Student: The target is a WXG100 family type VII secretion target from Rummeliibacillus: MRKDVEKQRQEPENEKKLQRGNDMSQNVEITGSSLNKAIEQAKIINRSLLDAHASAEGFKSTLSNSQWSGKAKDEFQAFLDILIQYHFDLCDAADKNLKALENLKKHMDQLMNEHIVNEVEGIG

The starting nanobody, numbered sequentially along its chain, is: QWQLVESGGGLVQAGGSLRLSCTASGFTVSDGVNGWYRQTAGNEREWVAFIYKSGSTDYADSVKGRFTISRDNAKNTVYLQMNSLKPEDTAVYYCATGIYPRDPSRIPGWYWGQGTPVTVSS

A model of the two together, with the target as the first chain:
Amino acid sequence: MRKDVEKQRQEPENEKKLQRGNDMSQNVEITGSSLNKAIEQAKIINRSLLDAHASAEGFKSTLSNSQWSGKAKDEFQAFLDILIQYHFDLCDAADKNLKALENLKKHMDQLMNEHIVNEVEGIG
Amino acid sequence: QWQLVESGGGLVQAGGSLRLSCTASGFTVSDGVNGWYRQTAGNEREWVAFIYKSGSTDYADSVKGRFTISRDNAKNTVYLQMNSLKPEDTAVYYCATGIYPRDPSRIPGWYWGQGTPVTVSS
Repeated sequence: MRKDVEKQRQEPENEKKLQRGNDMSQNVEITGSSLNKAIEQAKIINRSLLDAHASAEGFKSTLSNSQWSGKAKDEFQAFLDILIQYHFDLCDAADKNLKALENLKKHMDQLMNEHIVNEVEGIG
Repeated sequence: QWQLVESGGGLVQAGGSLRLSCTASGFTVSDGVNGWYRQTAGNEREWVAFIYKSGSTDYADSVKGRFTISRDNAKNTVYLQMNSLKPEDTAVYYCATGIYPRDPSRIPGWYWGQGTPVTVSS
């Protein structure tokens, strides 16, 4: 029963190749994993900013249709308009940051592919 | 002049599928972040999905694995493919686009469609 174990195959060169490829893959994967986490956090930031912006626009509409009136309301709406304008700037910056992180990830993946190809060619 | 027009809502049985479409006119959907929200009576609007300028996507936990947001830049249209629909997905669905222009002649803003109702019967 144990004599038919999957390990009857001979893999000495495959094990060396796997170990070397695994070492380089682990190094790239660790770096790529940290970058993937940064991308994920950047998405959370973007989503939070966009969601807050959408809520602020909804609140602005609610105020416009409400029974609240007078100078205090007008001043609050003017302040809310200014906040919404600054919030667009924050959303734009967050989007650019996400794009930069994703471009970096793309370039790192290209380098990983080149590194793996060079390692395989070096074995021949 | 700037419009978002939703379509594809309707009545469907639980387990079914619908594809919502949102076509923009007056601006280019790829210049901003595109999203879908949904709202039931008496409740706040709930975020469903975003597709970012880069093409990356993000989903609410309640729809992950069932809904897919996509964008067809040639048709200037954003889609929400909704699969494995449940009665709790019943809502009015709104598409939304946040534009952050570099061109000073373009108005920055958050733009909403009119809403398309979706009813999922048990």

All structures and outcomes here are computed predictions, with no experimental confirmation.

Would the binder's D58T variant be predicted to bind weaker than the starting design, or stronger?

Tutor: Weaker, most likely. D58 in CDR2 forms a salt bridge with target R47, and neutral threonine presumably forfeits that attraction. The variant has no reliable pose, so its contacts are unknown. The starting design remains our template, the best design so far.

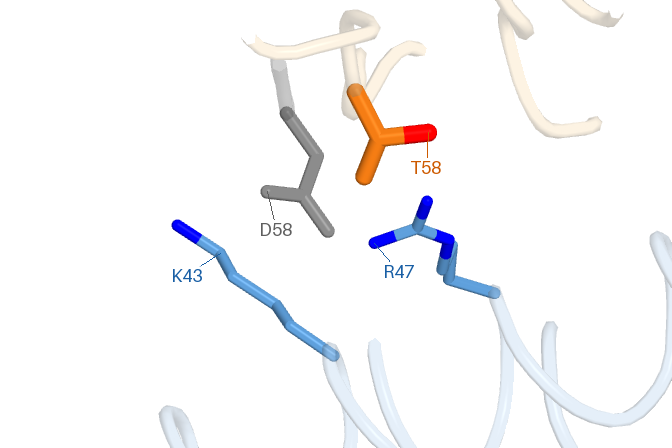
D58T beside target K43 and R47, with the old side chain gray, the new one orange and target residues blue. Each close-up shows one of several predicted models, with close polar atoms joined by dashes; the text goes by what most predictions agree on, which may be fewer bonds.

Student: Is the Y52D variant predicted to bind less well than the template?

Tutor: Yes, far less well. Y52 in CDR2 lies against target K43, N46 and L98 and hydrogen-bonds to the K43 backbone. The variant cannot be placed with confidence, but aspartate is probably too short to cover that surface.

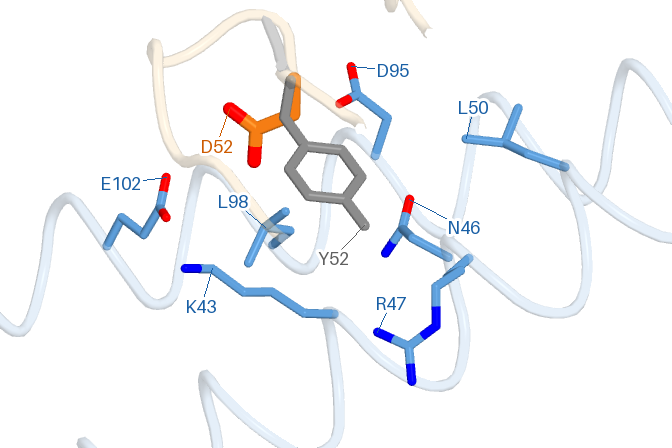
Y52D overlaid on the template's pose, near target K43, N46 and L98.

Student: In which direction does W110N push predicted binding?

Tutor: Sharply downward. W110 in CDR3 rests on target L50 and A54, a nonpolar patch of helix. The new pose is uncertain, though a small polar amide seems a poor replacement for a broad ring.

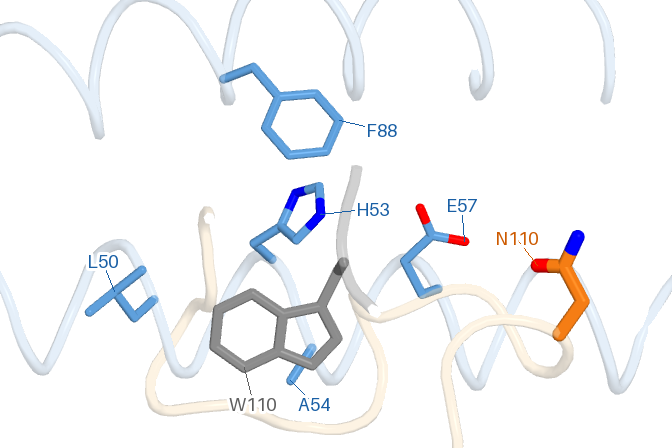
W110N overlaid on the template's pose, near target L50 and A54.

Student: True or false: S56N would boost the binder's modelled affinity.

Tutor: False; modelled affinity goes down. S56 in CDR2 hydrogen-bonds to target E102. Asparagine can also donate a hydrogen bond, but perhaps at the wrong distance. There is no dependable pose to check.

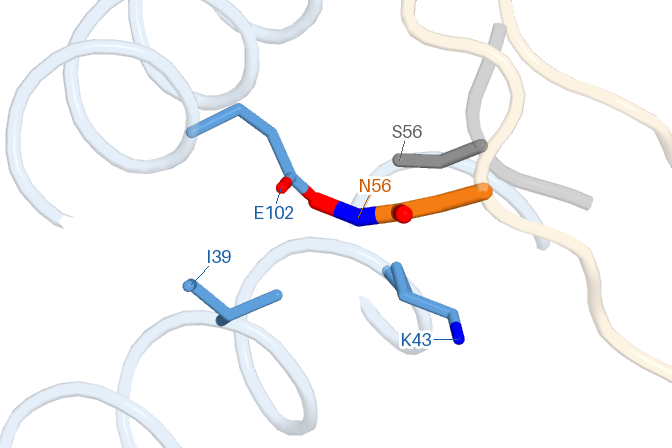
S56N beside target I39, K43 and E102.

Student: Is W110G expected to increase affinity?

Tutor: No; a large decrease is expected. Glycine removes the side chain covering target L50 and A54 and may also loosen the loop, although the resulting geometry is unresolved.

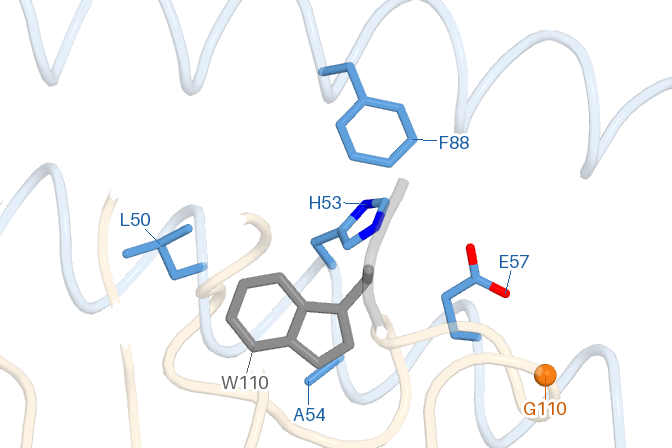
W110G overlaid on the template's pose, near target L50, H53 and A54.

Student: Would W110T be predicted to bind weaker than the template, or stronger?

Tutor: Much weaker, most likely, and again without a trustworthy pose. Threonine offers a methyl group, but little area for target L50 and A54. All three replacements suggest that this patch needs a large side chain.

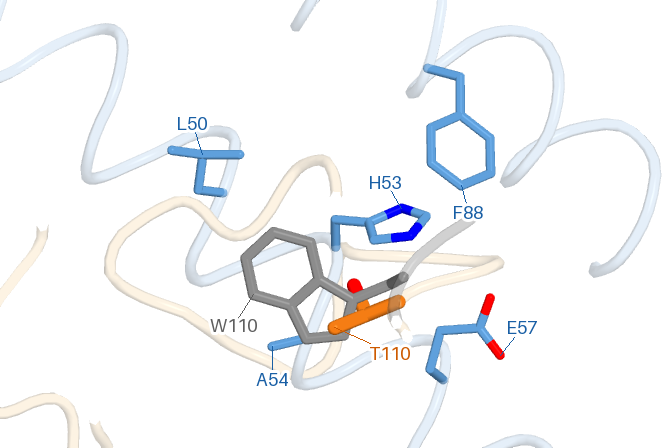
W110T overlaid on the template's pose, near target L50, A54 and E57.

Student: Does the S56H variant bind less well in the predictions?

Tutor: Yes, less well. Histidine's ring may be unable to reproduce serine's compact hydrogen bond to target E102, but where it sits is unclear.

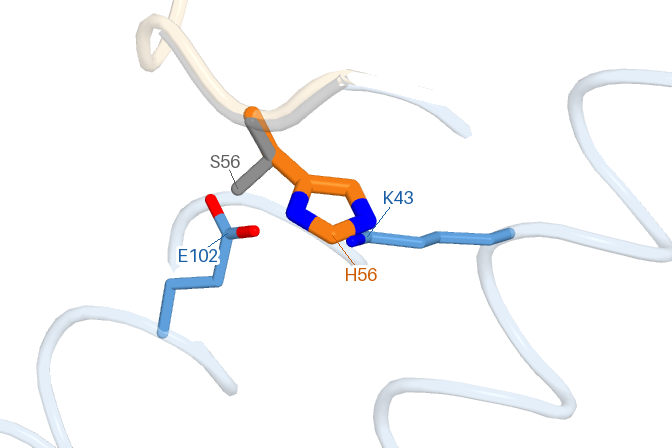
S56H overlaid on the template's pose, near target K43 and E102.

Student: In which direction does S56Y push computed binding?

Tutor: Downward. Tyrosine keeps a hydroxyl but carries it much farther from the backbone, plausibly overshooting target E102. No firm pose emerges, and the template is still the starting design.

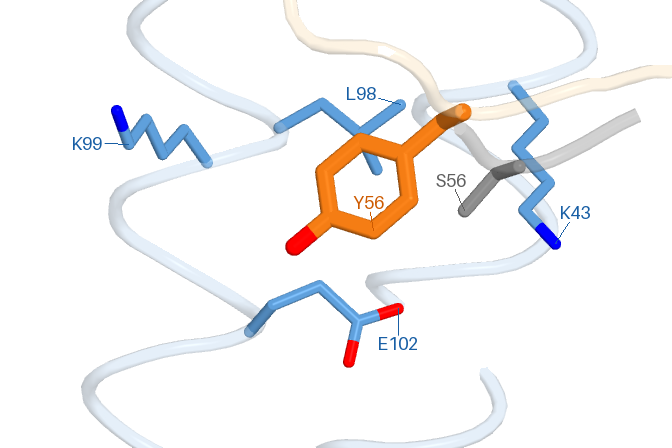
S56Y beside target L98, K99 and E102.

Student: True or false: Y100R would boost predicted affinity.

Tutor: True, predicted affinity rises greatly. Y100 in CDR3 lies against target C91, D92 and D95. Arginine instead forms a salt bridge with target D89, rests on F88 and hydrogen-bonds to its backbone. A positive charge probably suits this acidic stretch.

Elsewhere, binder Y52 trades target L98 for L50 and D95, and the backbone of binder K53 bonds to D95. Binder S54 and T57 lose their hydrogen bonds to target E102 and K43, respectively. This variant becomes the template.

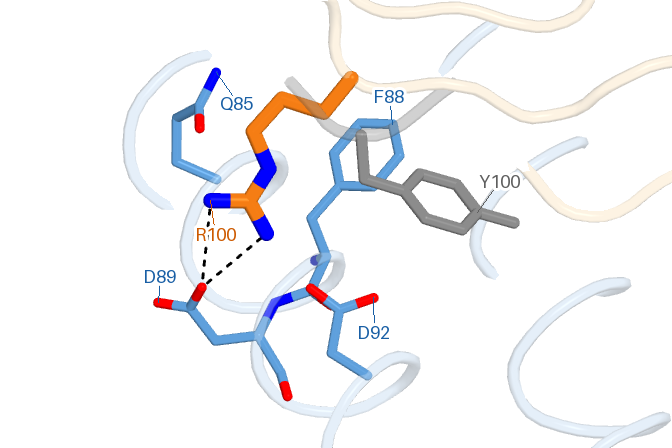
Y100R near target F88, D89 and D92, with the earlier binder overlaid on the new pose.

Student: Is S54Y expected to increase affinity?

Tutor: Yes, an increase is expected. In this template, S54 in CDR2 hydrogen-bonds to target D95 and touches K99. Tyrosine hydrogen-bonds to target D92 and spreads across D92, D95, K96 and K99, while binder T57 regains its backbone bond to target K43. Even charged residues have carbon stems for a ring to rest on, which may explain the gain. Y54 joins R100 in the template.

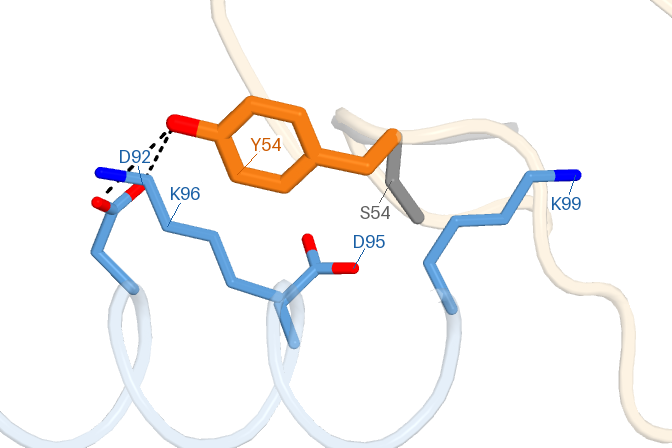
S54Y beside target D92, D95, K96 and K99.

Student: Would Y52N be predicted to bind weaker than this template, or stronger?

Tutor: Weaker, most likely. Y52 now touches target N46, L50 and D95, whereas asparagine keeps only D95. Binder K53 also loses its backbone bond to that aspartate. As with Y52D, a short side chain apparently cannot span the site.

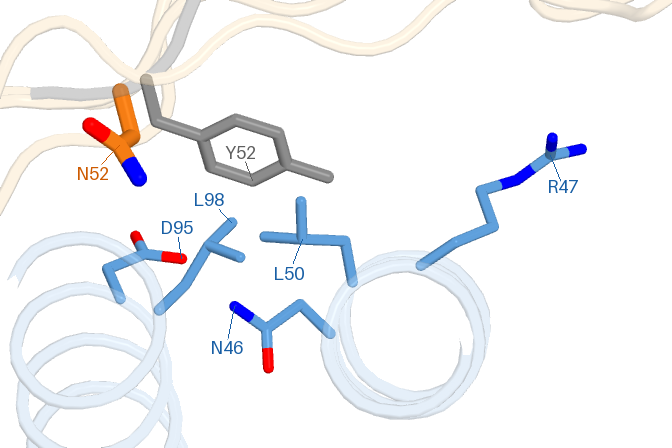
Y52N beside target N46, L50 and D95.

Student: Is the Y54G variant modelled to bind less well?

Tutor: Yes, less well. The ring's packing and its bond to target D92 give way to a glancing contact with K99. Other contacts rearrange, including a new hydrogen bond from binder Y37 to target D51, but they do not seem to compensate. The template keeps Y54.

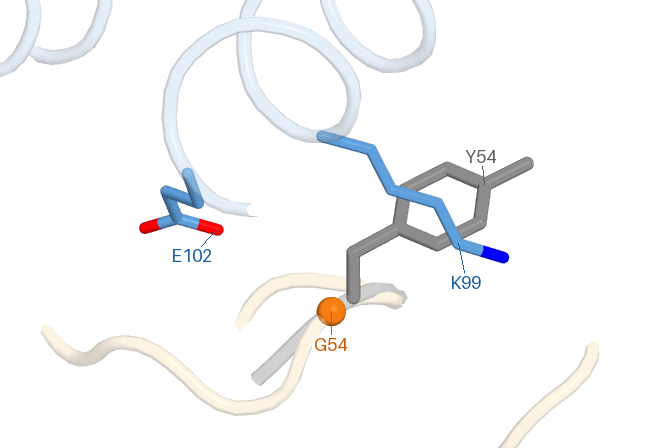
Y54G near target K99 and E102, with the earlier binder overlaid on the new pose.

Student: In which direction does K53R push predicted binding?

Tutor: Steeply downward. At this CDR2 position, both residues form a salt bridge with target D92 and a backbone hydrogen bond to D95. Binder Y37 and Y52 even gain contacts with target D51 and L98, respectively. The contacts do not explain this result.

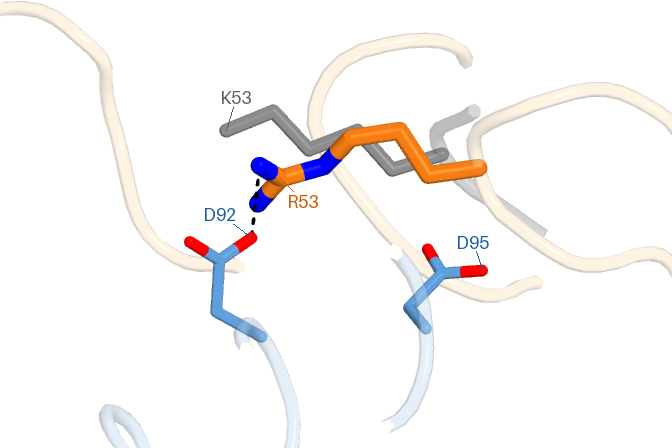
K53R beside target D92 and D95.

Student: True or false: S56G would boost computed affinity.

Tutor: False; computed affinity falls a long way. Serine touches target L98 and hydrogen-bonds to E102, while glycine only grazes E102, though binder Y52 picks up L98. Together with the larger replacements, this suggests that the position needs a hydroxyl held close to the backbone.

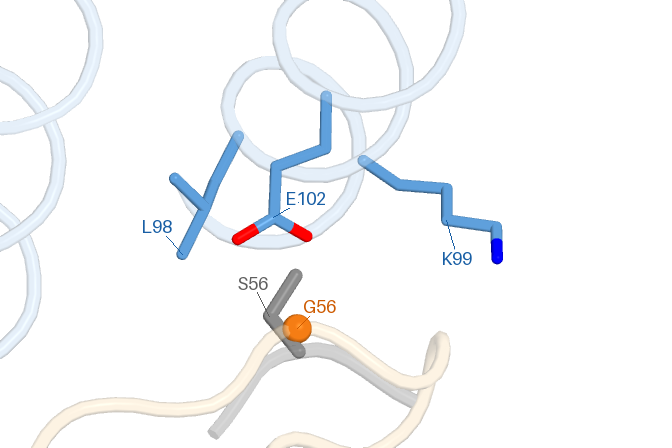
S56G beside target L98, K99 and E102.

Student: Is D58G expected to increase affinity?

Tutor: No; a large decrease is expected. Aspartate leans on target K43 and pairs with R47, but glycine merely brushes L50. The binder shifts: its Y54 and S56 lose their hydrogen bonds to target D92 and E102, and their backbones bond to D95. The salt bridge may therefore help hold CDR2 in register.

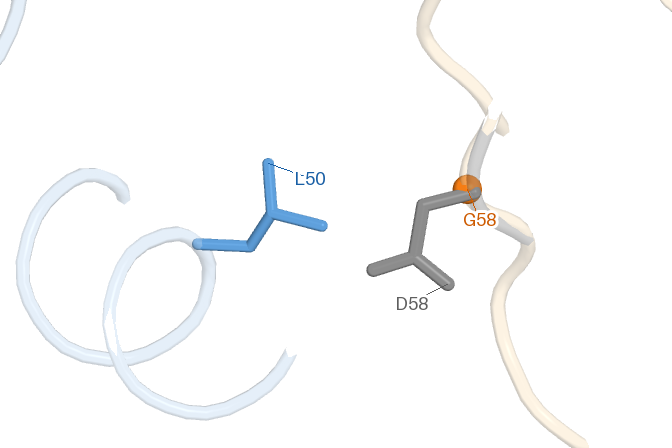
D58G near target L50, with the earlier binder overlaid on the new pose.

Student: With R100 and Y54 in place, would S56Y be predicted to bind weaker than the template, or stronger?

Tutor: Much weaker, most likely. The pose is again unreliable, but the ring probably cannot fit where serine meets target L98 and E102. The substitution fares poorly in both backgrounds.

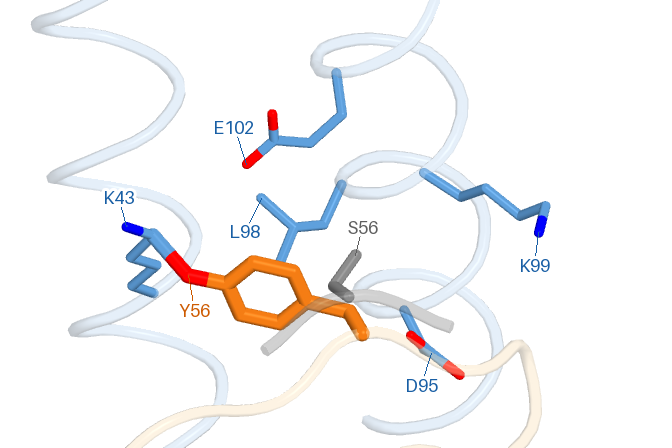
S56Y beside target D95, L98 and E102.

Student: Does the D58E variant bind less well in the predictions?

Tutor: Yes, less well. Glutamate keeps the contact with target K43 and the salt bridge with R47, and adds packing against R47. The contacts alone do not account for the drop, though the extra methylene might strain the pairing.

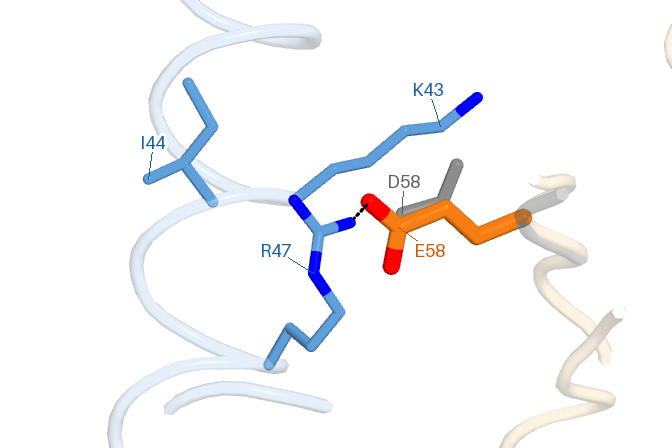
D58E beside target K43, I44 and R47.

Student: In which direction does G98F push modelled binding?

Tutor: Upward. Binder G98 in CDR3 scarcely reaches target F88, whereas phenylalanine nestles among target L50, H53, F88 and C91, probably filling a largely nonpolar hollow. Binder Y52 gains target L98, and binder Y54 and W110 add hydrogen bonds to target D95 and the L50 backbone, respectively. Binder V33 loses touch with L50. This step's substitution is kept.

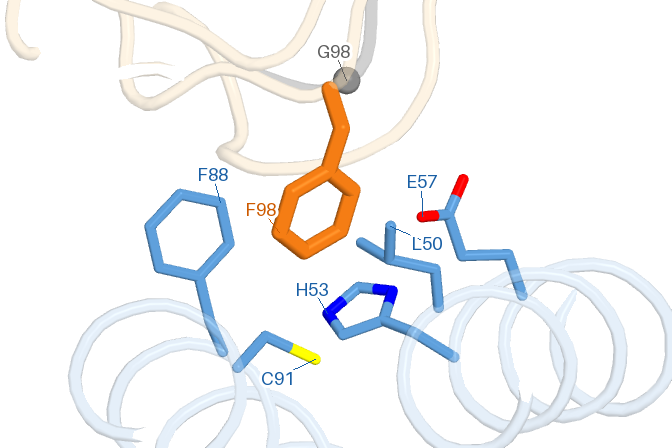
G98F among target L50, H53, F88 and C91.

Student: Which design ranks highest overall?

Tutor: The one carrying Y100R, S54Y and G98F, with a confidently modelled interface and far better predicted binding than the start: QWQLVESGGGLVQAGGSLRLSCTASGFTVSDGVNGWYRQTAGNEREWVAFIYKYGSTDYADSVKGRFTISRDNAKNTVYLQMNSLKPEDTAVYYCATFIRPRDPSRIPGWYWGQGTPVTVSS

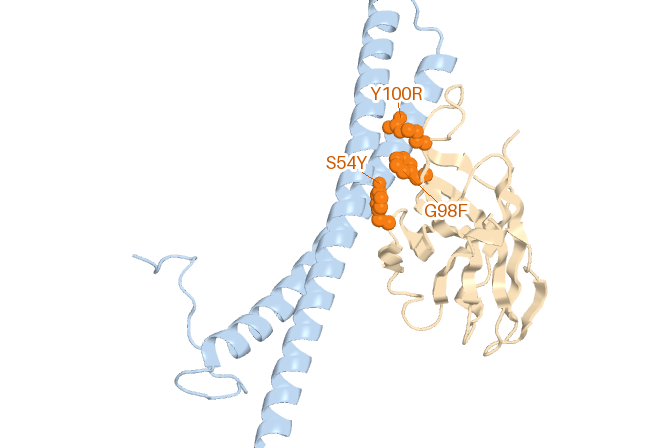
The final complex, with the target pale blue, the binder pale orange and the substituted side chains as orange spheres.

Student: What does this target want from a binder?

Tutor: The predictions favor aromatic rings against its helices: binder F98 in the hollow by target L50 and F88, W110 over target L50 and A54, Y52 between target N46 and L98, and Y54 along target D92 to K99. Binder W47, F50, T57 and P108 also make contacts, but no step tests them.

They also favor matched charges, with binder R100 and K53 facing target D89 and D92, and binder D58 facing target R47. Binder position 56 does best with serine's small hydroxyl beside target E102.

They argue against shrinking the binder's rings at 52, 54 and 110, enlarging or removing the side chain at 56, and neutralizing 58. Even the charge-preserving K53R and D58E lower predicted binding, so side-chain shape appears to matter alongside charge.